Scientist: How does an antibody grip a surface that mixes acidic side chains, nonpolar helix faces and a small polar loop? The target is the flavodoxin-like domain of the bifunctional cytochrome P450/NADPH--P450 reductase ALT2 from Alternaria alternata.

Target sequence: LAIVHASNSGTSEALAGLLASNAVDRGLGVKSISVANDIVEKLPRDVPVVIITASYNGEPSRNAADFVSWLKSTKQHELEGVRYAVFGCGHRDWASSLFAVPKLIDSLLSTNGAEQIAQMGTSDTGGSTDIYSDFEDWTTKFL

Starting antibody Fv: VH: QVQLVQSGAEVKKPGASVKVSCKASGYTFIDFATHWVRQAPGQGLEWMGYIHLKRDKIKYNEKFKGKATMTSDTSASTAYMELSSLRSDDTAVYYCARTAPGKRIFLYWGQGTTVTVSS VL: DIVMTQSPSTLSASVGDRVTITCKASQSISFLLAWYQQKPGKAPKLLISDASTLESGVPSRFSGSGSGTEFTLTISSLQPDDFATYFCQQYFKYPFTFGQGTKLEIK

Predicted complex (target, then binder):
């Protein structure tokens, strides 16, 4: 399992740590935990990749900007062999552009040959749940 | 406006059971988890678990599995916790708590229910 | 289970003092730490969430800092109302766990 995270607030990093801890509890190997900009052109094909991101007024976080730019430049079929799932973090201050970046990443990965292993997860609640609980519920679908 | 009102103090003998209630008001009950936290005399706080109706989830701290049973009555906006096979070390104040919106922190607390187990 | 260790267990101080209470986690909990104040016979009151975010209605003399495994609660100028027991709590991973508490007493 490879885990990729990006946010301006550190929430995606906390979720990455939580996933890693839960995966180890279930006897799964965690190959890496990486910031999105650090894995430009380096998505692994030997393990599934979980990508945890947020939108900030329709734009990527600072530490995902290069990763998103790279994905926009990829060619059809360039990402074949990559298996992935995307989780979108909700920030209530960004309701009009909620999940724009996670949706874009999900679309670019699939368009360029990667295989989605679970539907994109989101946390978008008016107080009925919390992002950590939504994330844990989502990850149980493929752990 | 958010309120959690718990049932009154209980005195029980070893081997008995007790059911503590937590009546919620000022919010949509099924939308939030109700958590239970205990505090033994002179001791710190221990998280016991939660029930979340909308998510159809109950989670127990492993320490309290078999001891505690969490239920609810949606029509009364009331959460319950039953403690079975009571022992003297179950003597504590039991709190219900509701989280802050979007976070797993306890913003709203009931007043506590003292359960005393003595022979 | 993640063990939360507070120090000191008891702190004696005077009105006007600056006090610091520390909380150490047995593994990284990122910033997912809360501080509570509890007075005798009362439920805990949330003071700080996410290690450093002051809750609404809490006096600005309270502040929190830290991430990973070490966290602090600071009261910059102690007031009579601040004599209480303080607890840290991690909410990174179930089961949620609390520190053993720090009793802040008048000197």
């Amino acid at each position: 399992l490879a885990i990729v995270h990006a946010s301006n607030s550190g929430t995606s990093e906390a979720l990455a740590g939580l996933l890693a801890s839960n995966a180890v509890d279930r006897g799964l190997g965690v190959k890496s935990i990486s910031v999105a900009n650090d894995i430009v052109e380096k998505l692994p094909r030997d393990v599934p990749v979980v990508i945890i991101t947020a939108s900030y007024n329709g734009e990527p976080s600072r530490n995902a900007a290069d990763f998103v730019s790279w994905l926009k430049s990829t060619k059809q079929h360039e990402l074949e062999g990559v298996r992935y799932a995307v989780f979108g973090c909700g920030h209530r201050d960004w309701a009009s552009s909620l999940f724009a970046v996670p949706k874009l990443i999900d679309s670019l990965l699939s368009t360029n040959g990667a295989e989605q292993i679970a539907q994109m997860g989101t946390s978008d609640t008016g107080g009925s749940t919390d992002i950590y609980s939504d994330f844990e519920d989502w990850t149980t679908k493929f752990l | 406006q958010v309120q959690l009102v718990q049932s009154g103090a209980e005195v029980k003998k070893p081997g008995a059971s007790v059911k503590v209630s937590c009546k919620a008001s000022g919010y949509t009950f099924i939308d939030f988890a109700t958590h239970w936290v205990r505090q033994a005399p002179g001791q710190g706080l221990e998280w016991m678990g939660y029930i979340h109706l909308k998510r159809d989830k109950i989670k127990y701290n492993e320490k309290f599995k078999g001891k505690a049973t969490m239920t609810s009555d949606t029509s009364a906006s009331t959460a319950y916790m039953e403690l079975s096979s009571l022992r003297s070390d179950d003597t504590a104040v039991y709190y219900c708590a509701r989280t802050a919106p979007g976070k797993r922190i306890f913003l709203y607390w009931g007043q506590g229910t003292t359960v005393t187990v003595s022979s | 289970d993640i063990v939360m260790t507070q120090s000191p267990s008891t702190l004696s101080a005077s009105v006007g003092d600056r006090v610091t209470i520390t909380c150490k986690a047995s593994q990284s909990i990122s910033f997912l730490l809360a501080w509570y104040q509890q007075k005798p016979g009362k439920a805990p009151k949330l003071l700080i969430s996410d290690a450093s975010t002051l809750e609404s209605g809490v006096p600005s003399r309270f502040s929190g800092s830290g991430s990973g495994t070490e966290f602090t609660l600071t009261i910059s100028s102690l007031q009579p109302d601040d004599f209480a027991t303080y607890f840290c709590q991690q909410y990174f991973k179930y089961p949620f766990t609390f520190g053993q508490g720090t009793k802040l007493e008048i000197k």

Colleague: Every structure and outcome here reflects a computed view of the interface, not a measurement. HC and LC mark the antibody's heavy and light chains, each numbered sequentially; unmarked residues are the target's. Initially, the HC meets the loop around Ser128 and nearby acids, while the LC covers the helix carrying Ala14 and Leu18.

Scientist: What does the first round's substitution, HC Lys57Gln in CDR-H2, do?

Colleague: The modelled interface improves slightly, making this the running best. The salt bridge to Asp137 becomes a hydrogen bond, and HC Arg55 gains a salt bridge with Asp134, so the benefit may be indirect.

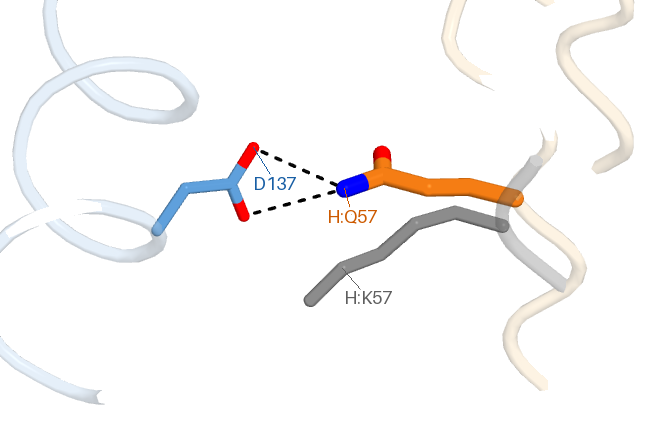
HC Lys57Gln beside Asp137, with the old side chain gray, the new one orange and target residues blue. Here and below, any dashes link polar atoms that lie close in one sampled model; the description keeps to bonds found in a majority of the models.

Scientist: And HC Gly102Tyr, in CDR-H3?

Colleague: Computed binding stays about level, so glycine remains. Where glycine grazes the loop, tyrosine rests against Thr125 and Gly127 and hydrogen-bonds to their backbones. However, HC gains come with LC Lys93 losing contact with Leu18, which may offset them.

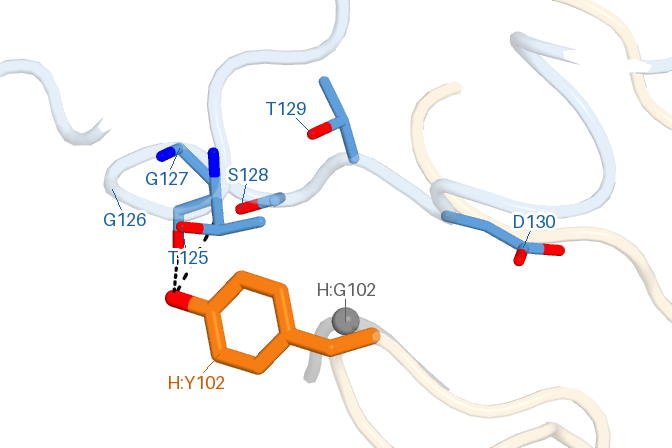
HC Gly102Tyr with the target stretch from Thr125 to Asp130.

Scientist: What about HC Arg55Lys together with LC Ser30Tyr and LC Phe31His in CDR-L1?

Colleague: The modelled interaction gets stronger, and all three carry forward. HC Lys55 keeps the salt bridges to Asp134 and Asp137, trading contact with Ser133 for a hydrogen bond to Thr129. LC Tyr30 covers Glu13, Ala14 and Gly17, where serine reaches only Ala14. LC His31 exchanges packing against Gly10 and Ala14 for a hydrogen bond to Tyr132. This round alone cannot apportion the credit.

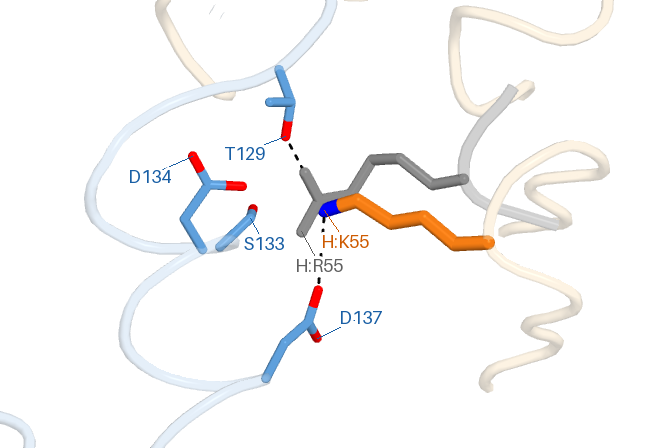
HC Arg55Lys with Thr129, Ser133, Asp134 and Asp137.

Scientist: How does LC Tyr30Met fare?

Colleague: Computed binding goes down sharply, so tyrosine stays. Methionine still touches Glu13 and Ala14 but misses Gly17. LC His31 also loses its hydrogen bond and LC Lys93 leaves Leu18, despite new contacts elsewhere. Glycine leaves a helix surface open, and a flat ring probably covers it better than a flexible chain.

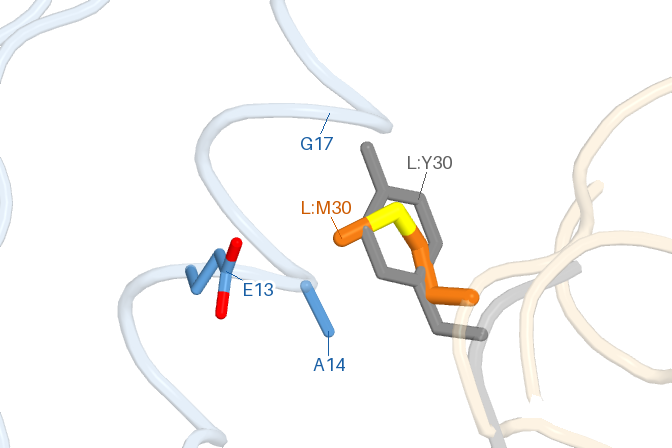
LC Tyr30Met with Glu13, Ala14 and Gly17.

Scientist: What happens with LC Phe92Trp, in CDR-L3?

Colleague: It is predicted to strengthen binding and joins the running best. Tryptophan preserves the packing against Gly17 and Leu18 and adds a hydrogen bond to the Ala14 backbone. Its ring NH, a donor that phenylalanine lacks, plausibly explains the gain.

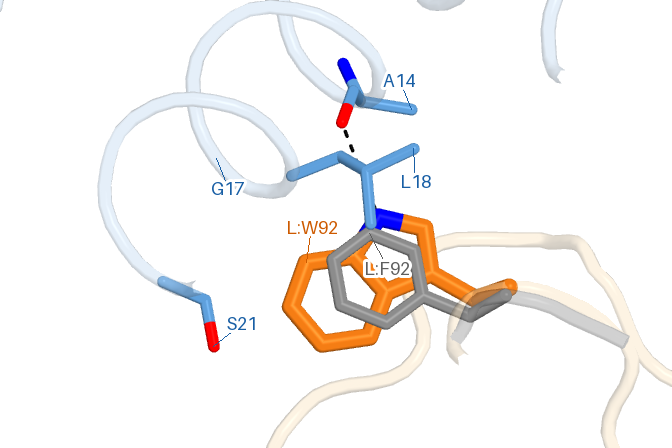
LC Phe92Trp with Ala14, Gly17, Leu18 and Ser21.

Scientist: And HC Phe32Leu, in CDR-H1?

Colleague: It is predicted to be harmless, but is not adopted. Leucine only brushes Ser128, where phenylalanine lies against it. HC Gly102 gains a backbone hydrogen bond to Ser128, while HC Lys55 loses its Asp134 bridge. The ring seems dispensable.

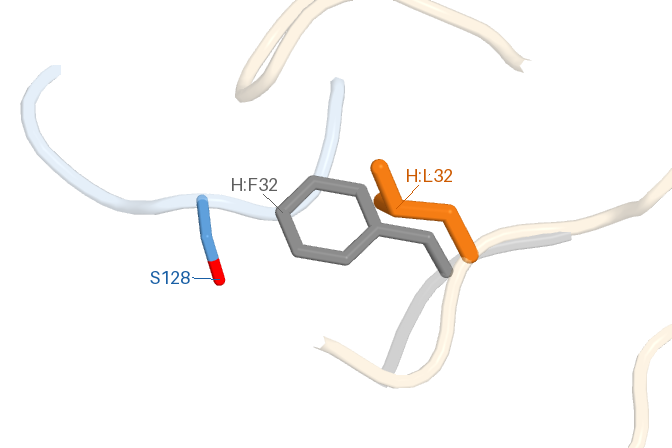
HC Phe32Leu beside Ser128.

Scientist: Suppose HC Gly102Asn, HC Arg104Tyr and LC Lys93Leu come together?

Colleague: The modelled interface deteriorates greatly, and the set is dropped. HC Asn102 reaches Thr11 and Thr125. In the same CDR, HC Tyr104 forfeits arginine's salt bridge to Glu136 and lies against Ala14, Leu15, Leu18 and Tyr132. LC Leu93 touches Gly17, giving up lysine's bonds to Ser21, Asn22 and Asp25. The antibody shifts position, and both CDR-H2 links to Asp137 disappear. Removing two positive charges that face acids may be responsible, but the substitutions' effects cannot be separated.

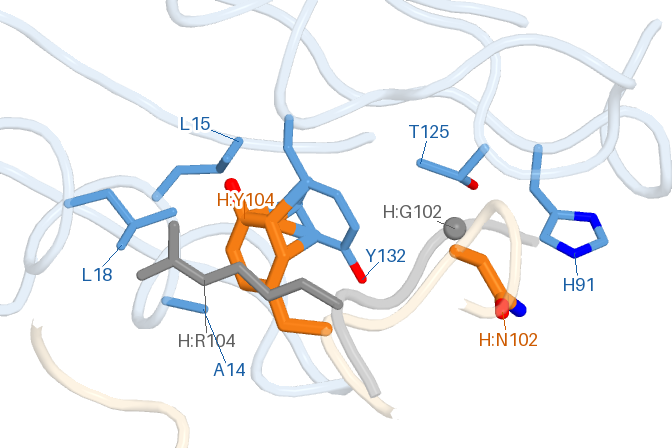
HC Arg104Tyr and HC Gly102Asn near Ala14, Leu18, Thr125 and Tyr132, with the old binder laid onto the new pose.

Scientist: What does the reversion LC Tyr30Ser do?

Colleague: The modelled interaction gets much weaker, so tyrosine is retained. Serine hardly reaches Ala14 and leaves Glu13 and Gly17 uncovered. LC Trp92 loses its hydrogen bond, and LC Lys93 loses Leu18 and Asn22. This isolates the value of LC Tyr30, which may also steady neighbouring contacts.

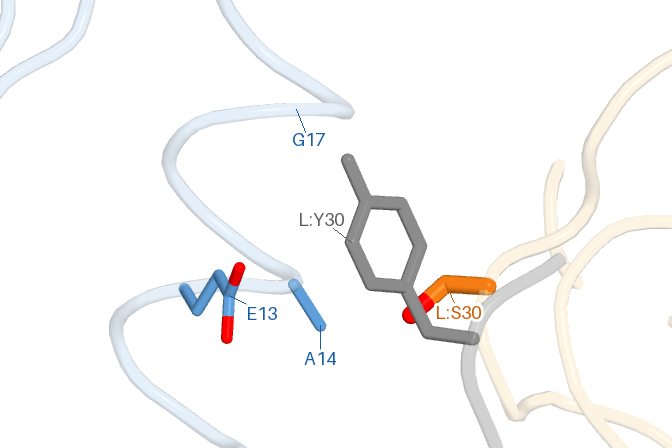
LC Tyr30Ser with Glu13, Ala14 and Gly17.

Scientist: How about LC Lys93Asn?

Colleague: It is predicted to weaken binding, and lysine stays. Asparagine keeps contact with Leu18 and a hydrogen bond to Ser21, but loses the Asn22 hydrogen bond and Asp25 salt bridge. It is probably too short to span this part of the helix.

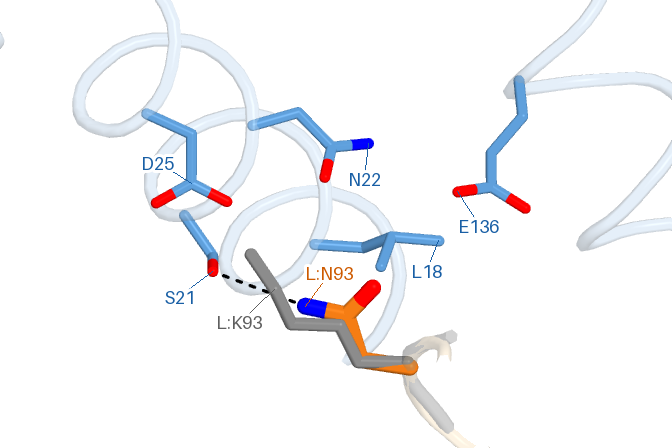
LC Lys93Asn with Leu18, Ser21, Asn22 and Asp25.

Scientist: And HC Gly102Ser with LC Lys93Tyr and LC Tyr94His?

Colleague: Computed binding hardly moves, leaving the running best as it is. LC Tyr93 lies along Leu18, Ser21 and Asn22 and replaces the Asp25 salt bridge with a hydrogen bond. HC Ser102 adds hydrogen bonds to the Thr125 and Gly127 backbones, while LC His94, like tyrosine, only skims Glu136. Reach may matter more than charge at LC position 93, although the accompanying substitutions could mask a loss.

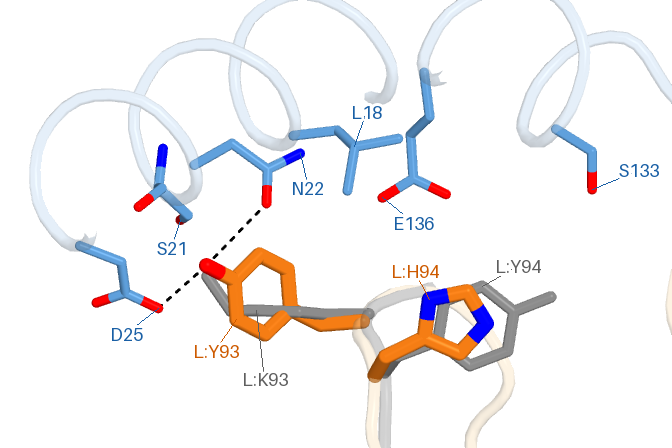
LC Lys93Tyr and LC Tyr94His with Leu18, Ser21, Asn22, Asp25 and Glu136.

Scientist: What comes of LC His31Glu?

Colleague: The modelled interface is about as good, and histidine remains. In the current running best, histidine only grazes Gly10, Thr11, Ala14 and Tyr132, and glutamate just skims the first two. Such loose contact may explain why an acid is tolerated.

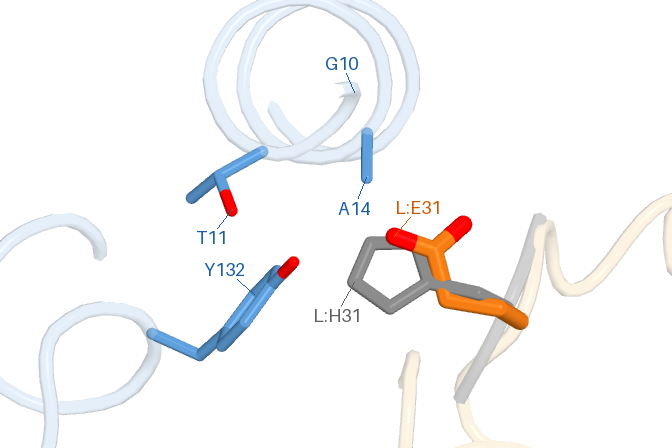
LC His31Glu with Gly10, Thr11, Ala14 and Tyr132.

Scientist: What about combining HC Asp31Thr, HC Gly102Thr and LC Tyr30Phe?

Colleague: Predicted binding is essentially unchanged, and none is kept. In CDR-H1, HC Thr31 loses aspartate's faint touch on Ser128, while HC Thr102 settles against Ser128 and Thr129. LC Phe30 covers the same residues as tyrosine, suggesting that the ring matters more than the hydroxyl.

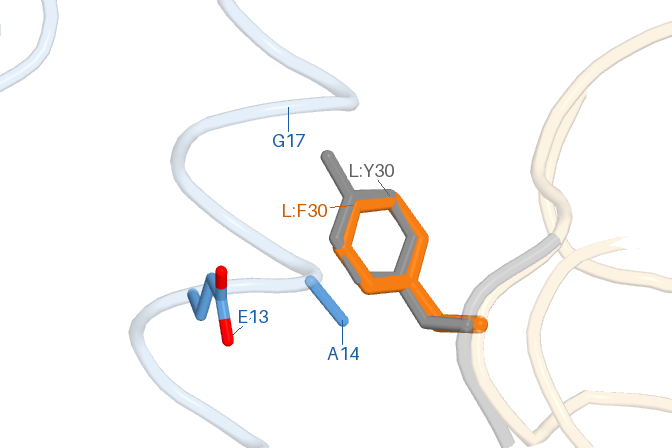
LC Tyr30Phe with Glu13, Ala14 and Gly17.

Scientist: And HC Asp31Ser alone?

Colleague: It is predicted to be neutral, so aspartate stays. Both side chains merely brush Ser128, apparently leaving little to gain or lose.

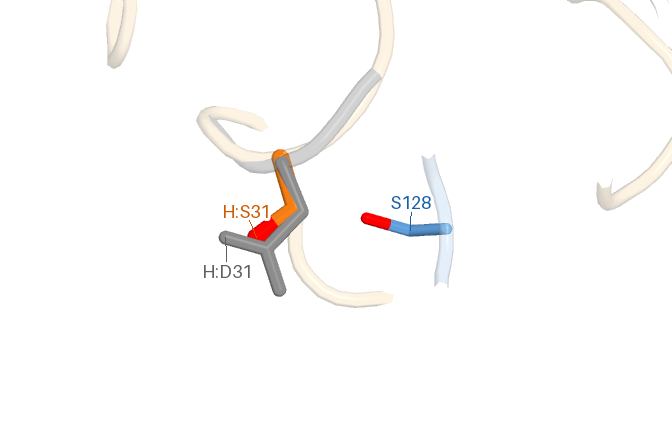
HC Asp31Ser beside Ser128.

Scientist: How does the reversion HC Gln57Lys turn out?

Colleague: The modelled interaction holds steady, and glutamine is retained. The hydrogen bond to Asp137 becomes a salt bridge again, while LC Lys93 loses its bond to Asn22. Either residue seems to suit Asp137; the contacts don't clearly explain why glutamine's slight earlier advantage disappears.

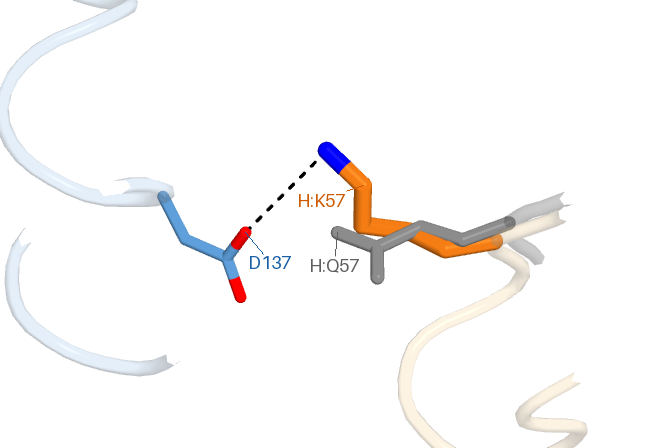
HC Gln57Lys beside Asp137.

Scientist: What does HC Gly102Gln do?

Colleague: Computed binding is much the same, so glycine stays. Glutamine reaches Thr125 and Gly127 and hydrogen-bonds to the latter's backbone, but HC Phe32 loses Ser128 and LC Lys93 loses Asn22. Extra loop contacts again seem to bring no net benefit.

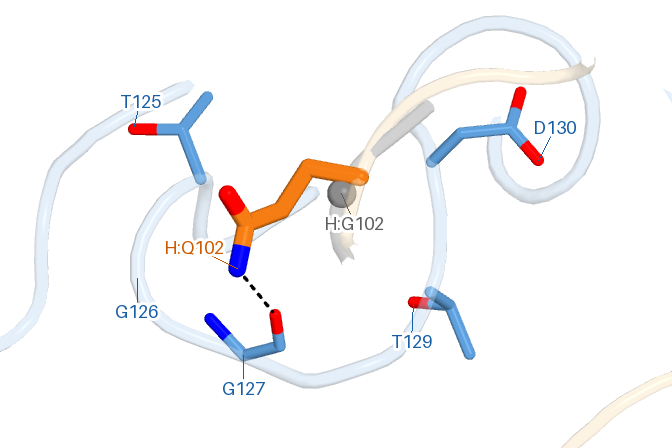
HC Gly102Gln with Thr125, Gly127, Thr129 and Asp130.

Scientist: Which design is best overall?

Colleague: The one from round five, carrying HC Arg55Lys, HC Lys57Gln, LC Ser30Tyr, LC Phe31His and LC Phe92Trp. Its interface is confidently modelled, and its predicted binding is far stronger than at the start.

Final sequence: VH: QVQLVQSGAEVKKPGASVKVSCKASGYTFIDFATHWVRQAPGQGLEWMGYIHLKKDQIKYNEKFKGKATMTSDTSASTAYMELSSLRSDDTAVYYCARTAPGKRIFLYWGQGTTVTVSS VL: DIVMTQSPSTLSASVGDRVTITCKASQSIYHLLAWYQQKPGKAPKLLISDASTLESGVPSRFSGSGSGTEFTLTISSLQPDDFATYFCQQYWKYPFTFGQGTKLEIK

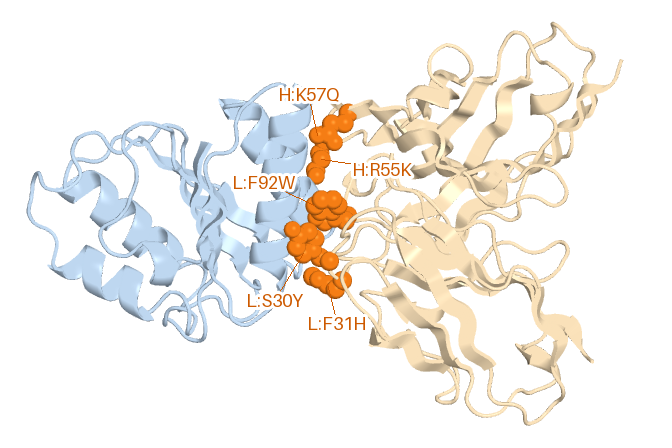
The final complex, with the target pale blue, the binder pale orange and side chains that differ from the start as orange spheres.

Scientist: So what does this target want from a binder?

Colleague: The predictions favor aromatic cover over Ala14 and Gly17: tyrosine, or probably phenylalanine, at LC position 30, and tryptophan at LC position 92 to add a backbone hydrogen bond. At LC position 93 they favor a long side chain whose polar tip reaches Asn22 and Asp25.

Against the acidic helix, the favored design places HC Lys55 at Asp134 and Asp137, a hydrogen-bond donor at HC position 57, and HC Arg104 at Glu136, though that arginine is never changed alone. The substitutions tried at HC positions 31, 32 and 102 offer no predicted gain. The predictions argue against a small or flexible residue at LC position 30, a short one at LC position 93, and the combination that strips the charges from HC Arg104 and LC Lys93.